Researcher: The target is hydrogenase nickel incorporation protein HypA/HybF from Bacteroidota: MIVKCKNCLPKEGIDIPDFAIAEKSKLMALTVQSPLHSTKYIIDNFKLSHRDAKYIVTHINKIYGQCNRCKFDHLDEEYMSCPECGALNFNWKTDNGGEI

The starting antibody Fv, numbered sequentially along each chain, is: VH: QVQLVESGGGVVRPGRSLRLSCAASGFTFSSYDMNWVRQAPGKGLEWVAYISYSGSSKYYRDSVKGRFTISRDDSKNTLYLQMNSLRTEDTAVYYCARDRQLDEDGLVYSGAFDVWGLGTTVTVSS VL: DIVMTQSPLSLSVTPGEPASISCRSSQSLVHGNGFGDVDWYLQKPGHSPQLLIYLVSNRFSGVPDRFSGSGSGTEYTLKISRVEAEDVGVYYCMQDSYEPPTFGQGTKLEIK

In silico complex, binder last:
Amino acid sequence: MIVKCKNCLPKEGIDIPDFAIAEKSKLMALTVQSPLHSTKYIIDNFKLSHRDAKYIVTHINKIYGQCNRCKFDHLDEEYMSCPECGALNFNWKTDNGGEI
Amino acid sequence: QVQLVESGGGVVRPGRSLRLSCAASGFTFSSYDMNWVRQAPGKGLEWVAYISYSGSSKYYRDSVKGRFTISRDDSKNTLYLQMNSLRTEDTAVYYCARDRQLDEDGLVYSGAFDVWGLGTTVTVSS
Amino acid sequence: DIVMTQSPLSLSVTPGEPASISCRSSQSLVHGNGFGDVDWYLQKPGHSPQLLIYLVSNRFSGVPDRFSGSGSGTEYTLKISRVEAEDVGVYYCMQDSYEPPTFGQGTKLEIK
Repeated sequence: MIVKCKNCLPKEGIDIPDFAIAEKSKLMALTVQSPLHSTKYIIDNFKLSHRDAKYIVTHINKIYGQCNRCKFDHLDEEYMSCPECGALNFNWKTDNGGEI
Repeated sequence: QVQLVESGGGVVRPGRSLRLSCAASGFTFSSYDMNWVRQAPGKGLEWVAYISYSGSSKYYRDSVKGRFTISRDDSKNTLYLQMNSLRTEDTAVYYCARDRQLDEDGLVYSGAFDVWGLGTTVTVSS
Repeated sequence: DIVMTQSPLSLSVTPGEPASISCRSSQSLVHGNGFGDVDWYLQKPGHSPQLLIYLVSNRFSGVPDRFSGSGSGTEYTLKISRVEAEDVGVYYCMQDSYEPPTFGQGTKLEIK
């Protein structure tokens, strides 16, 4: 699917994989540990360029409902722009925040 | 030995075209993302374009977008930059640069340019 | 685009003395899930650039340990503990945290 961040390059957005629930949970957990680890996971498992992987990781939420850039905490769609700051959010929901 | 050698530079009038080539040797070219970086006379470094190892992702600085096309031919171990509608502001030495691979300890690829070519000079003047 | 501002733009150092070069980004490279992807390059006179430091503080293979990098947020520093004659050239920082990658304007290092 195509996702766009109005404050990001490329301005036309990028095509992202259709991540499974388990993959979303893994990426969220790795991103909390280090954005470098989640970037590597995307490169290795989805064969994306490092620049596309960085674009994805930048927008992953650490906490469901909380904007990845500002303090707004009422996000309620999976892929949405924050109404306060305009940042693109991958507002993924998991039962345990990623790690088992 | 890991080596990158650019060619295809020259002196041209504004509005003309040039195609730069970058010949790679000493490493598995198809496994690496590649970049073009330029340096105007007496000036600093400026990133120009990027292509992923598969060729599926290409990025350009805004000032060259729509005029320049980056491409690669893995069967010839060669990176290309097609430069159309050249302007005097494009005058520079052009370098190809290899994008660093992931470290063996599993750290993410940093986007550092670990191997640079010798450069080829492009002069755009009336 | 992120502007990388280097300071000083030139320096003249007695051999064996330390040198320090700073690079300031126009916005934090470490916010949200952004990470400081700052590299340092040396361009010796008449040569292509060469990588010294990647991901802020990691020395590239073959780079002497007198070179070190540090920084976070908007401030990044390259230090040379004891300058040698072979260190002469122009030093560039580059950020690759945000597209497009951008370089500082360069710092010329000379020997007194």

Modeller: All structures and binding effects here are computed predictions, with no experimental measurements behind them.

Researcher: What comes of H:D33E + L:Y98D, in the heavy and light chains respectively?

Modeller: The pair is expected to help greatly, and becomes the working design. H:Asp33 only grazes target His50, whereas the longer glutamate hydrogen-bonds to it and packs against both it and target Ser49. L:Tyr98 has no steady partner, but aspartate forms a salt bridge with target Arg69. Either swap, or both, could explain the gain.

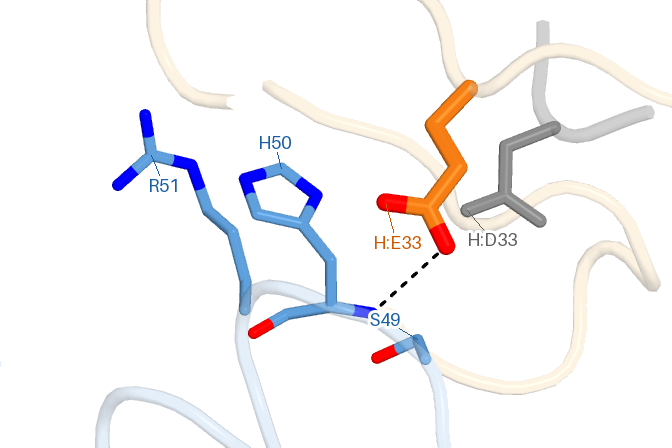
H:D33E near target Ser49, His50 and Arg51, with the old side chain gray, the new one orange and target residues blue. Each close-up shows one of several predicted models, with close polar atoms joined by dashes; the text counts only contacts that most of the models share.

Researcher: How about H:Y53L + H:S110Q?

Modeller: The predicted effect is negative. Leucine loses the faint contacts of H:Tyr53 with target Lys47, Leu48 and Ser49. H:Ser110 rests against target His50, while glutamine bonds to it through the binder's backbone instead. H:Tyr50 also loses a hydrogen bond to target Ser49, so this patch may fit less closely.

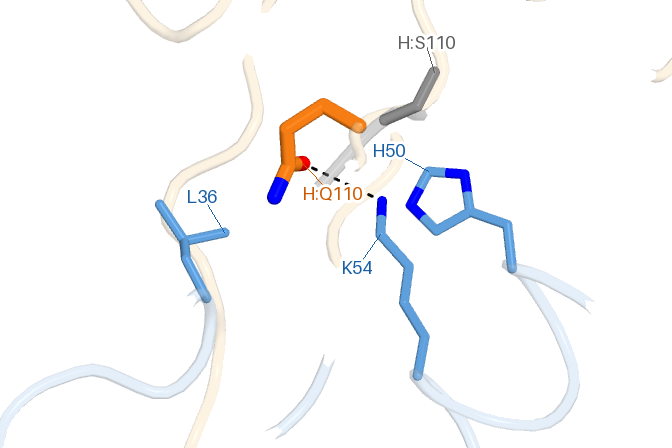
H:S110Q with target Leu36, His50 and Lys54.

Researcher: And H:Y109T + L:H31D?

Modeller: This candidate is expected to hurt. Threonine gives up only a glancing contact with target His50, but aspartate loses the packing of L:His31 against target Thr58 and Arg69. Neighboring L:Gly32 also loses its hydrogen bonds to target Asn68, making the light-chain swap the likelier cause.

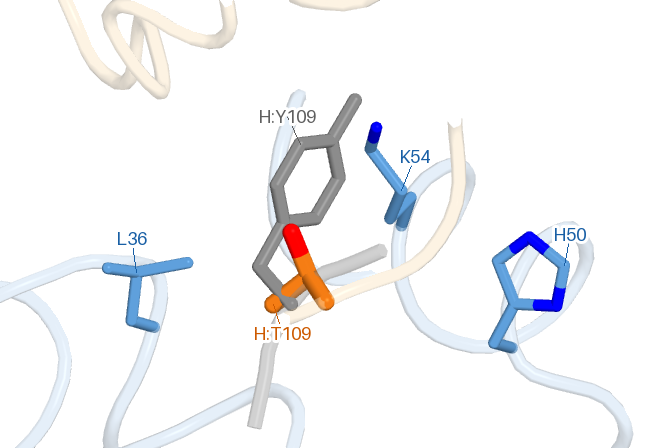
H:Y109T with target Leu36, His50 and Lys54.

Researcher: What does H:Y50P + H:S52T do?

Modeller: Its predicted effect is strongly negative, and no reliable pose emerges. In the working design, H:Tyr50 hydrogen-bonds to target Ser49 and lies against target Arg51, while H:Ser52 just brushes that serine. Proline lacks tyrosine's aromatic ring and hydroxyl, and might also distort CDR-H2.

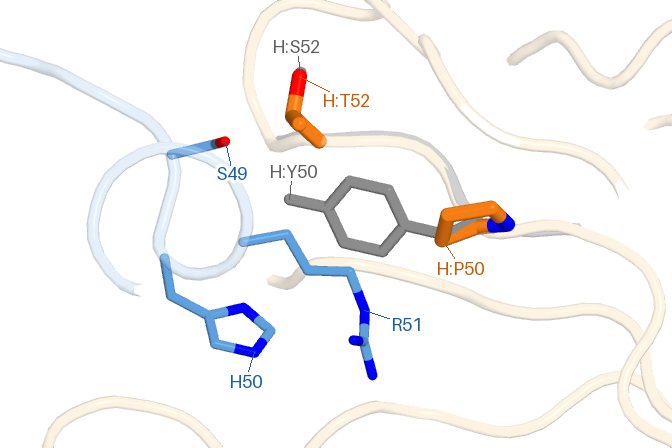
H:Y50P + H:S52T laid onto the earlier pose, near target Ser49, His50 and Arg51.

Researcher: What about H:S57H + L:D96I?

Modeller: That is expected to hurt badly, with the binder's placement left uncertain. H:Ser57 normally hydrogen-bonds to target Asp52, and L:Asp96 forms salt bridges with target Arg51 and Lys54. Isoleucine cannot balance those charges, a plausible cause, though histidine may contribute.

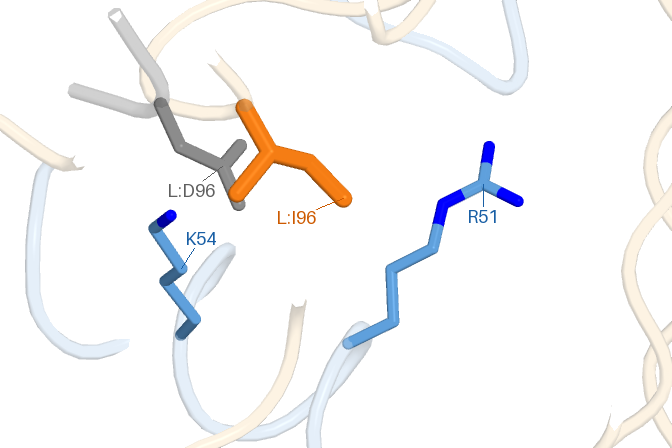
L:D96I with target Arg51 and Lys54.

Researcher: How does L:E99F fare?

Modeller: The predicted effect is strongly negative. Phenylalanine packs against target Leu9 and Arg51, but loses glutamate's salt bridge to that arginine. Nonpolar contact seems a poor substitute for charge pairing here.

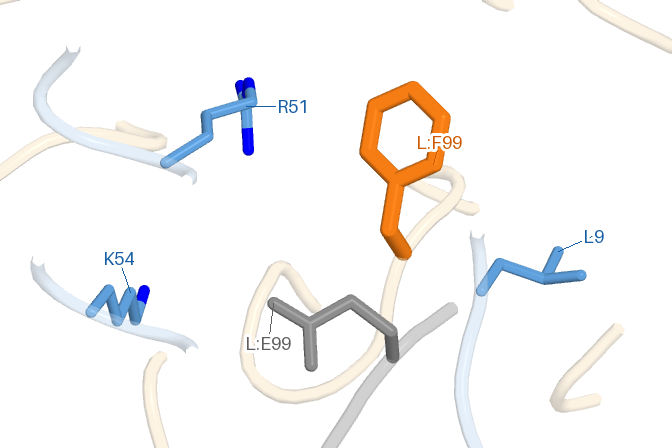
L:E99F with target Leu9, Arg51 and Lys54.

Researcher: And H:V108L, in CDR-H3?

Modeller: The predicted effect is about neutral, so valine stays. Valine skims target Leu36, Lys40 and Ile43. Leucine settles against that isoleucine, and H:Leu107 gains contact with target Leu36, yet the extra packing brings no evident benefit.

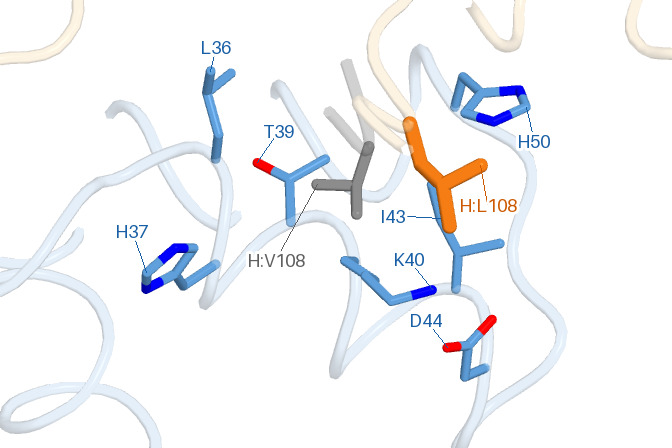
H:V108L with target residues including Leu36, Lys40 and Ile43.

Researcher: What happens with H:Y50D + L:N33S?

Modeller: Together they are expected to hurt greatly, and the new contacts cannot be assigned confidently. Aspartate removes the aromatic ring beside target Arg51. L:Asn33 ordinarily meets target Thr31 and Asn68 and hydrogen-bonds to the backbone of target Val57 and Ile60, which the shorter serine may not reach.

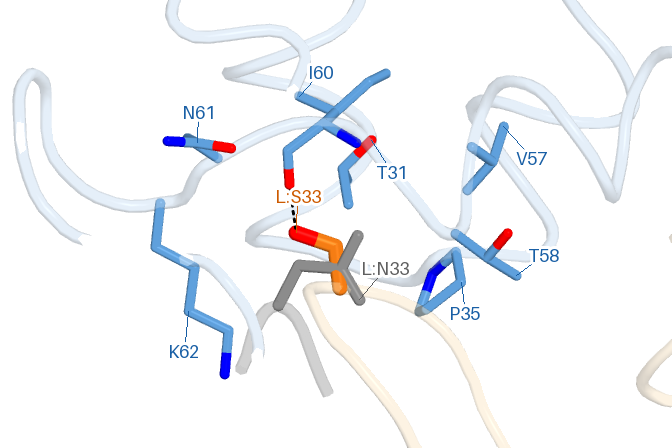
L:N33S with target residues including Thr31, Val57 and Ile60.

Researcher: What is predicted for H:Y53F + H:S57R?

Modeller: A large negative effect. Phenylalanine keeps tyrosine's faint contacts, and arginine replaces serine's hydrogen bond to target Asp52 with a salt bridge and packing. H:Tyr50 loses its bond to target Ser49, and L:Asn33 its packing against target Asn68, but the contacts do not readily explain so large a drop.

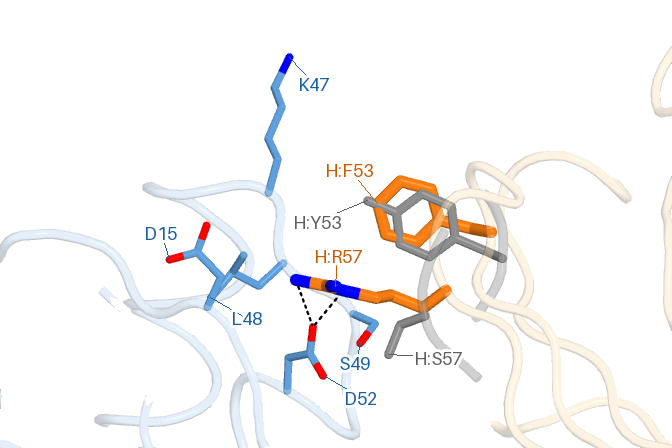
H:Y53F + H:S57R with target residues including Lys47, Ser49 and Asp52.

Researcher: How about H:Y59K + L:G32Q?

Modeller: This candidate is expected to hurt severely and has no dependable pose. Lysine replaces a tyrosine that lies against target Leu9, Pro10 and Arg51 and hydrogen-bonds to target Asp52. L:Gly32 bonds through its backbone to target Asn68, perhaps in a shape that glutamine disfavors. The two effects cannot be separated.

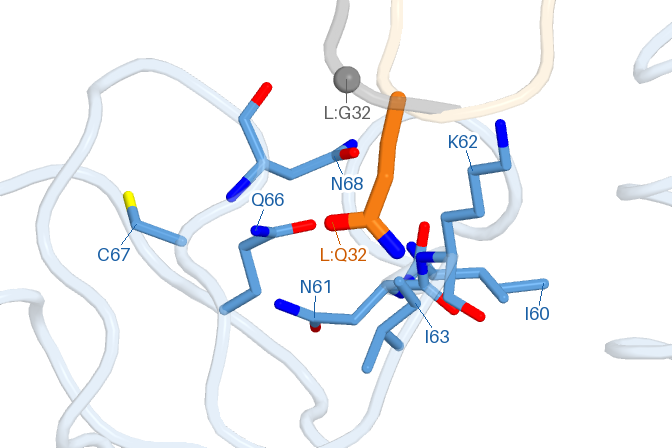
L:G32Q laid onto the earlier pose, near target Lys62, Cys67 and Asn68.

Researcher: And L:H31D + L:P101Y?

Modeller: The predicted effect is strongly negative, leaving the pose unresolved. The histidine against target Thr58 and Arg69 is gone. L:Pro101 only grazes target Arg51, but a bulky tyrosine there could reshape CDR-L3.

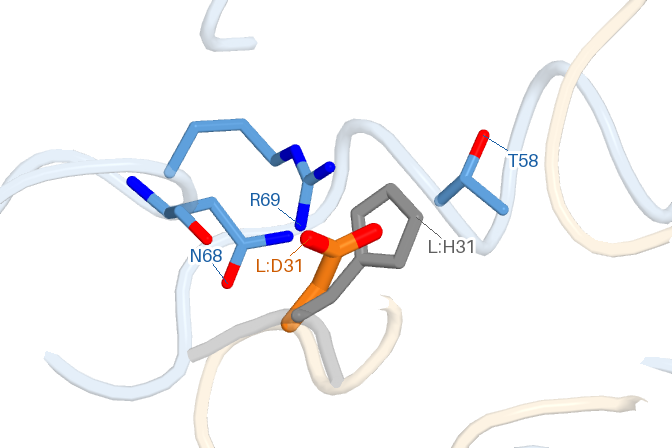
L:H31D laid onto the earlier pose, near target Thr58, Asn68 and Arg69.

Researcher: What does L:H31D do alone?

Modeller: It is expected to hurt. Aspartate finds no steady partner, although histidine's neighbor, target Arg69, is positively charged. Backbone bonds from L:Ser28 to that arginine and from L:Gly32 to target Asn68 also disappear, suggesting that the ring helps seat CDR-L1. The milder loss implies that L:P101Y adds damage in the previous candidate.

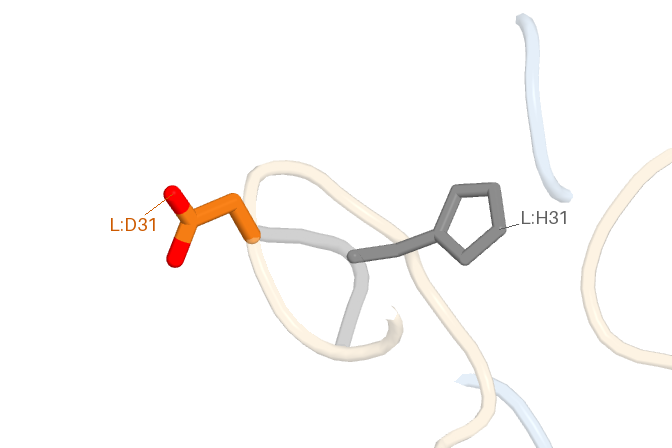
L:H31D with the old binder laid onto the new pose and no target residue close enough to draw.

Researcher: What about L:E99W?

Modeller: Tryptophan is expected to hurt greatly. Like phenylalanine, it lies against target Leu9 and Arg51 but sacrifices the salt bridge. Both results suggest that this position needs negative charge, less bulk, or both.

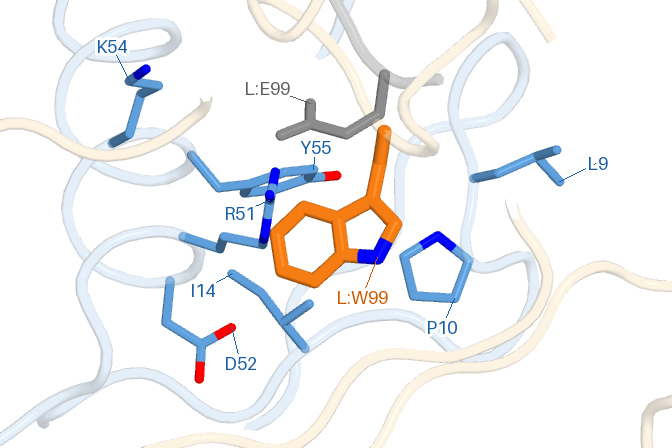
L:E99W with target residues including Leu9, Arg51 and Tyr55.

Researcher: How does H:Y59Q + H:V108K fare?

Modeller: The predicted effect is strongly negative, with no trustworthy pose. Glutamine probably cannot cover target Leu9, Pro10 and Arg51 as tyrosine does. Lysine also puts positive charge where valine skims target Lys40, so either swap could be responsible.

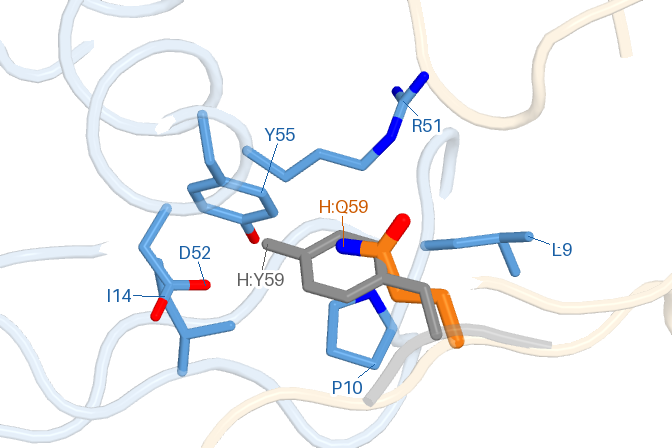
H:Y59Q laid onto the earlier pose, near target Leu9, Pro10, Arg51 and Asp52.

Researcher: And H:D105K + L:E99D?

Modeller: These are expected to help, and both enter the working design. Heavy-chain position 105 has no steady target contact before or after. L:Asp99 keeps the salt bridge to target Arg51 and contact with target Leu9, adding a bond to that leucine's backbone and packing against target Cys8, although L:Pro100 loses contact with the leucine. The shorter acid may fit better, but it is never tried alone.

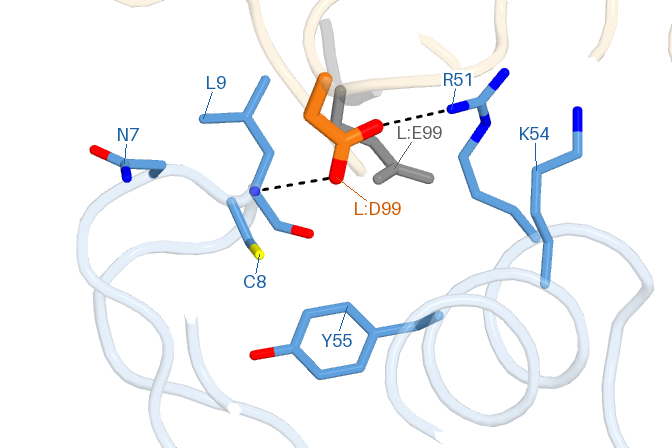
L:E99D with target residues including Cys8, Leu9 and Arg51.

Researcher: What comes of H:G111E?

Modeller: Here the predicted effect is negative. Glutamate presses against target His50, which glycine hardly reaches. Some other contacts appear, but L:His31 loses its hold on target Thr58, and L:Ser28 its bond to target Arg69. Added bulk in CDR-H3 may shift how the light chain sits.

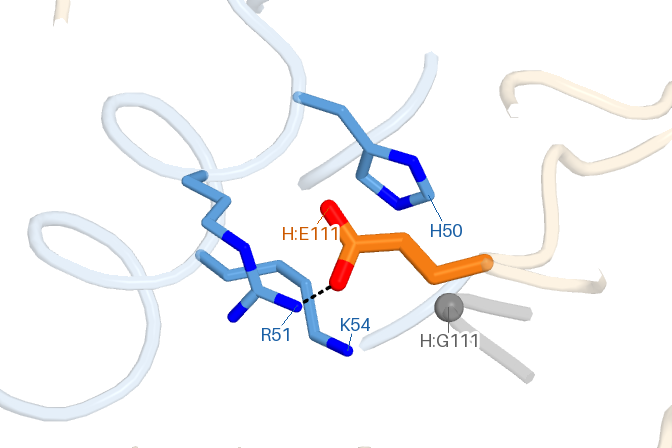
H:G111E with target His50, Arg51 and Lys54.

Researcher: How about L:G36V?

Modeller: The predicted effect is positive, and the swap is kept. Neither residue steadily touches the target. Elsewhere, H:Glu33 gains packing against target Ser49, and H:Tyr53 a hydrogen bond to the backbone of target Lys47. Valine might stiffen CDR-L1, but the contacts give no direct explanation.

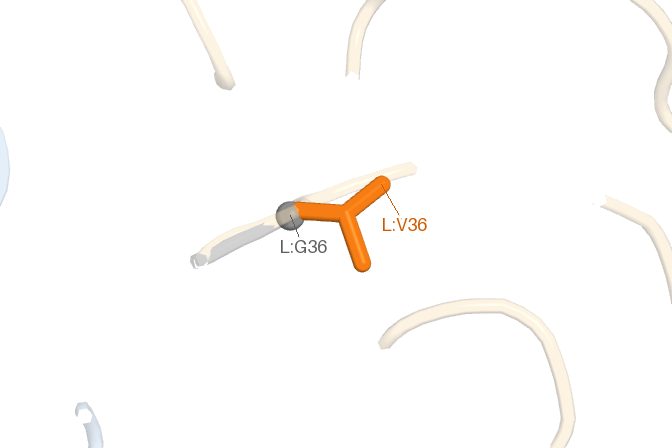
L:G36V, with no target residue close enough to draw.

Researcher: Which design is best overall?

Modeller: The one carrying H:D33E + H:D105K + L:G36V + L:Y98D + L:E99D, which together are expected to help greatly relative to the start, with a confidently modelled interface: VH: QVQLVESGGGVVRPGRSLRLSCAASGFTFSSYEMNWVRQAPGKGLEWVAYISYSGSSKYYRDSVKGRFTISRDDSKNTLYLQMNSLRTEDTAVYYCARDRQLDEKGLVYSGAFDVWGLGTTVTVSS VL: DIVMTQSPLSLSVTPGEPASISCRSSQSLVHGNGFVDVDWYLQKPGHSPQLLIYLVSNRFSGVPDRFSGSGSGTEYTLKISRVEAEDVGVYYCMQDSDDPPTFGQGTKLEIK

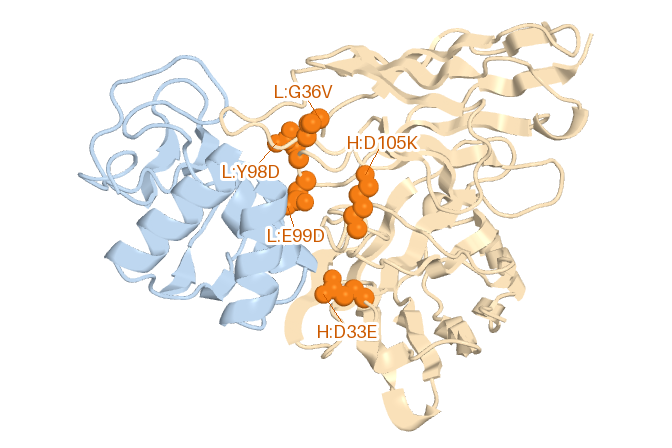
The whole final complex, with the target pale blue, the binder pale orange and side chains that differ from the start as orange spheres.

Researcher: What does this target want from a binder?

Modeller: The predictions favor an acidic CDR-L3 facing the target's basic residues: L:Asp96 with Arg51 and Lys54, L:Asp98 with Arg69, and L:Asp99 with Arg51. On the heavy chain, they favor H:Glu33 reaching target His50, aromatic H:Tyr50 and H:Tyr59 against target Arg51, and small, polar H:Ser57 beside target Asp52. In CDR-L1, L:His31, L:Gly32 and L:Asn33 supply packing and backbone hydrogen bonds, with valine preferred at position 36. Several of these preferences rest on paired swaps, so individual credit is uncertain.

The predictions argue against large aromatics at L:Asp99, aspartate at L:His31, glutamate at H:Gly111, and probably losing either central tyrosine. New packing or a new salt bridge is not enough by itself, especially when established polar contacts are lost.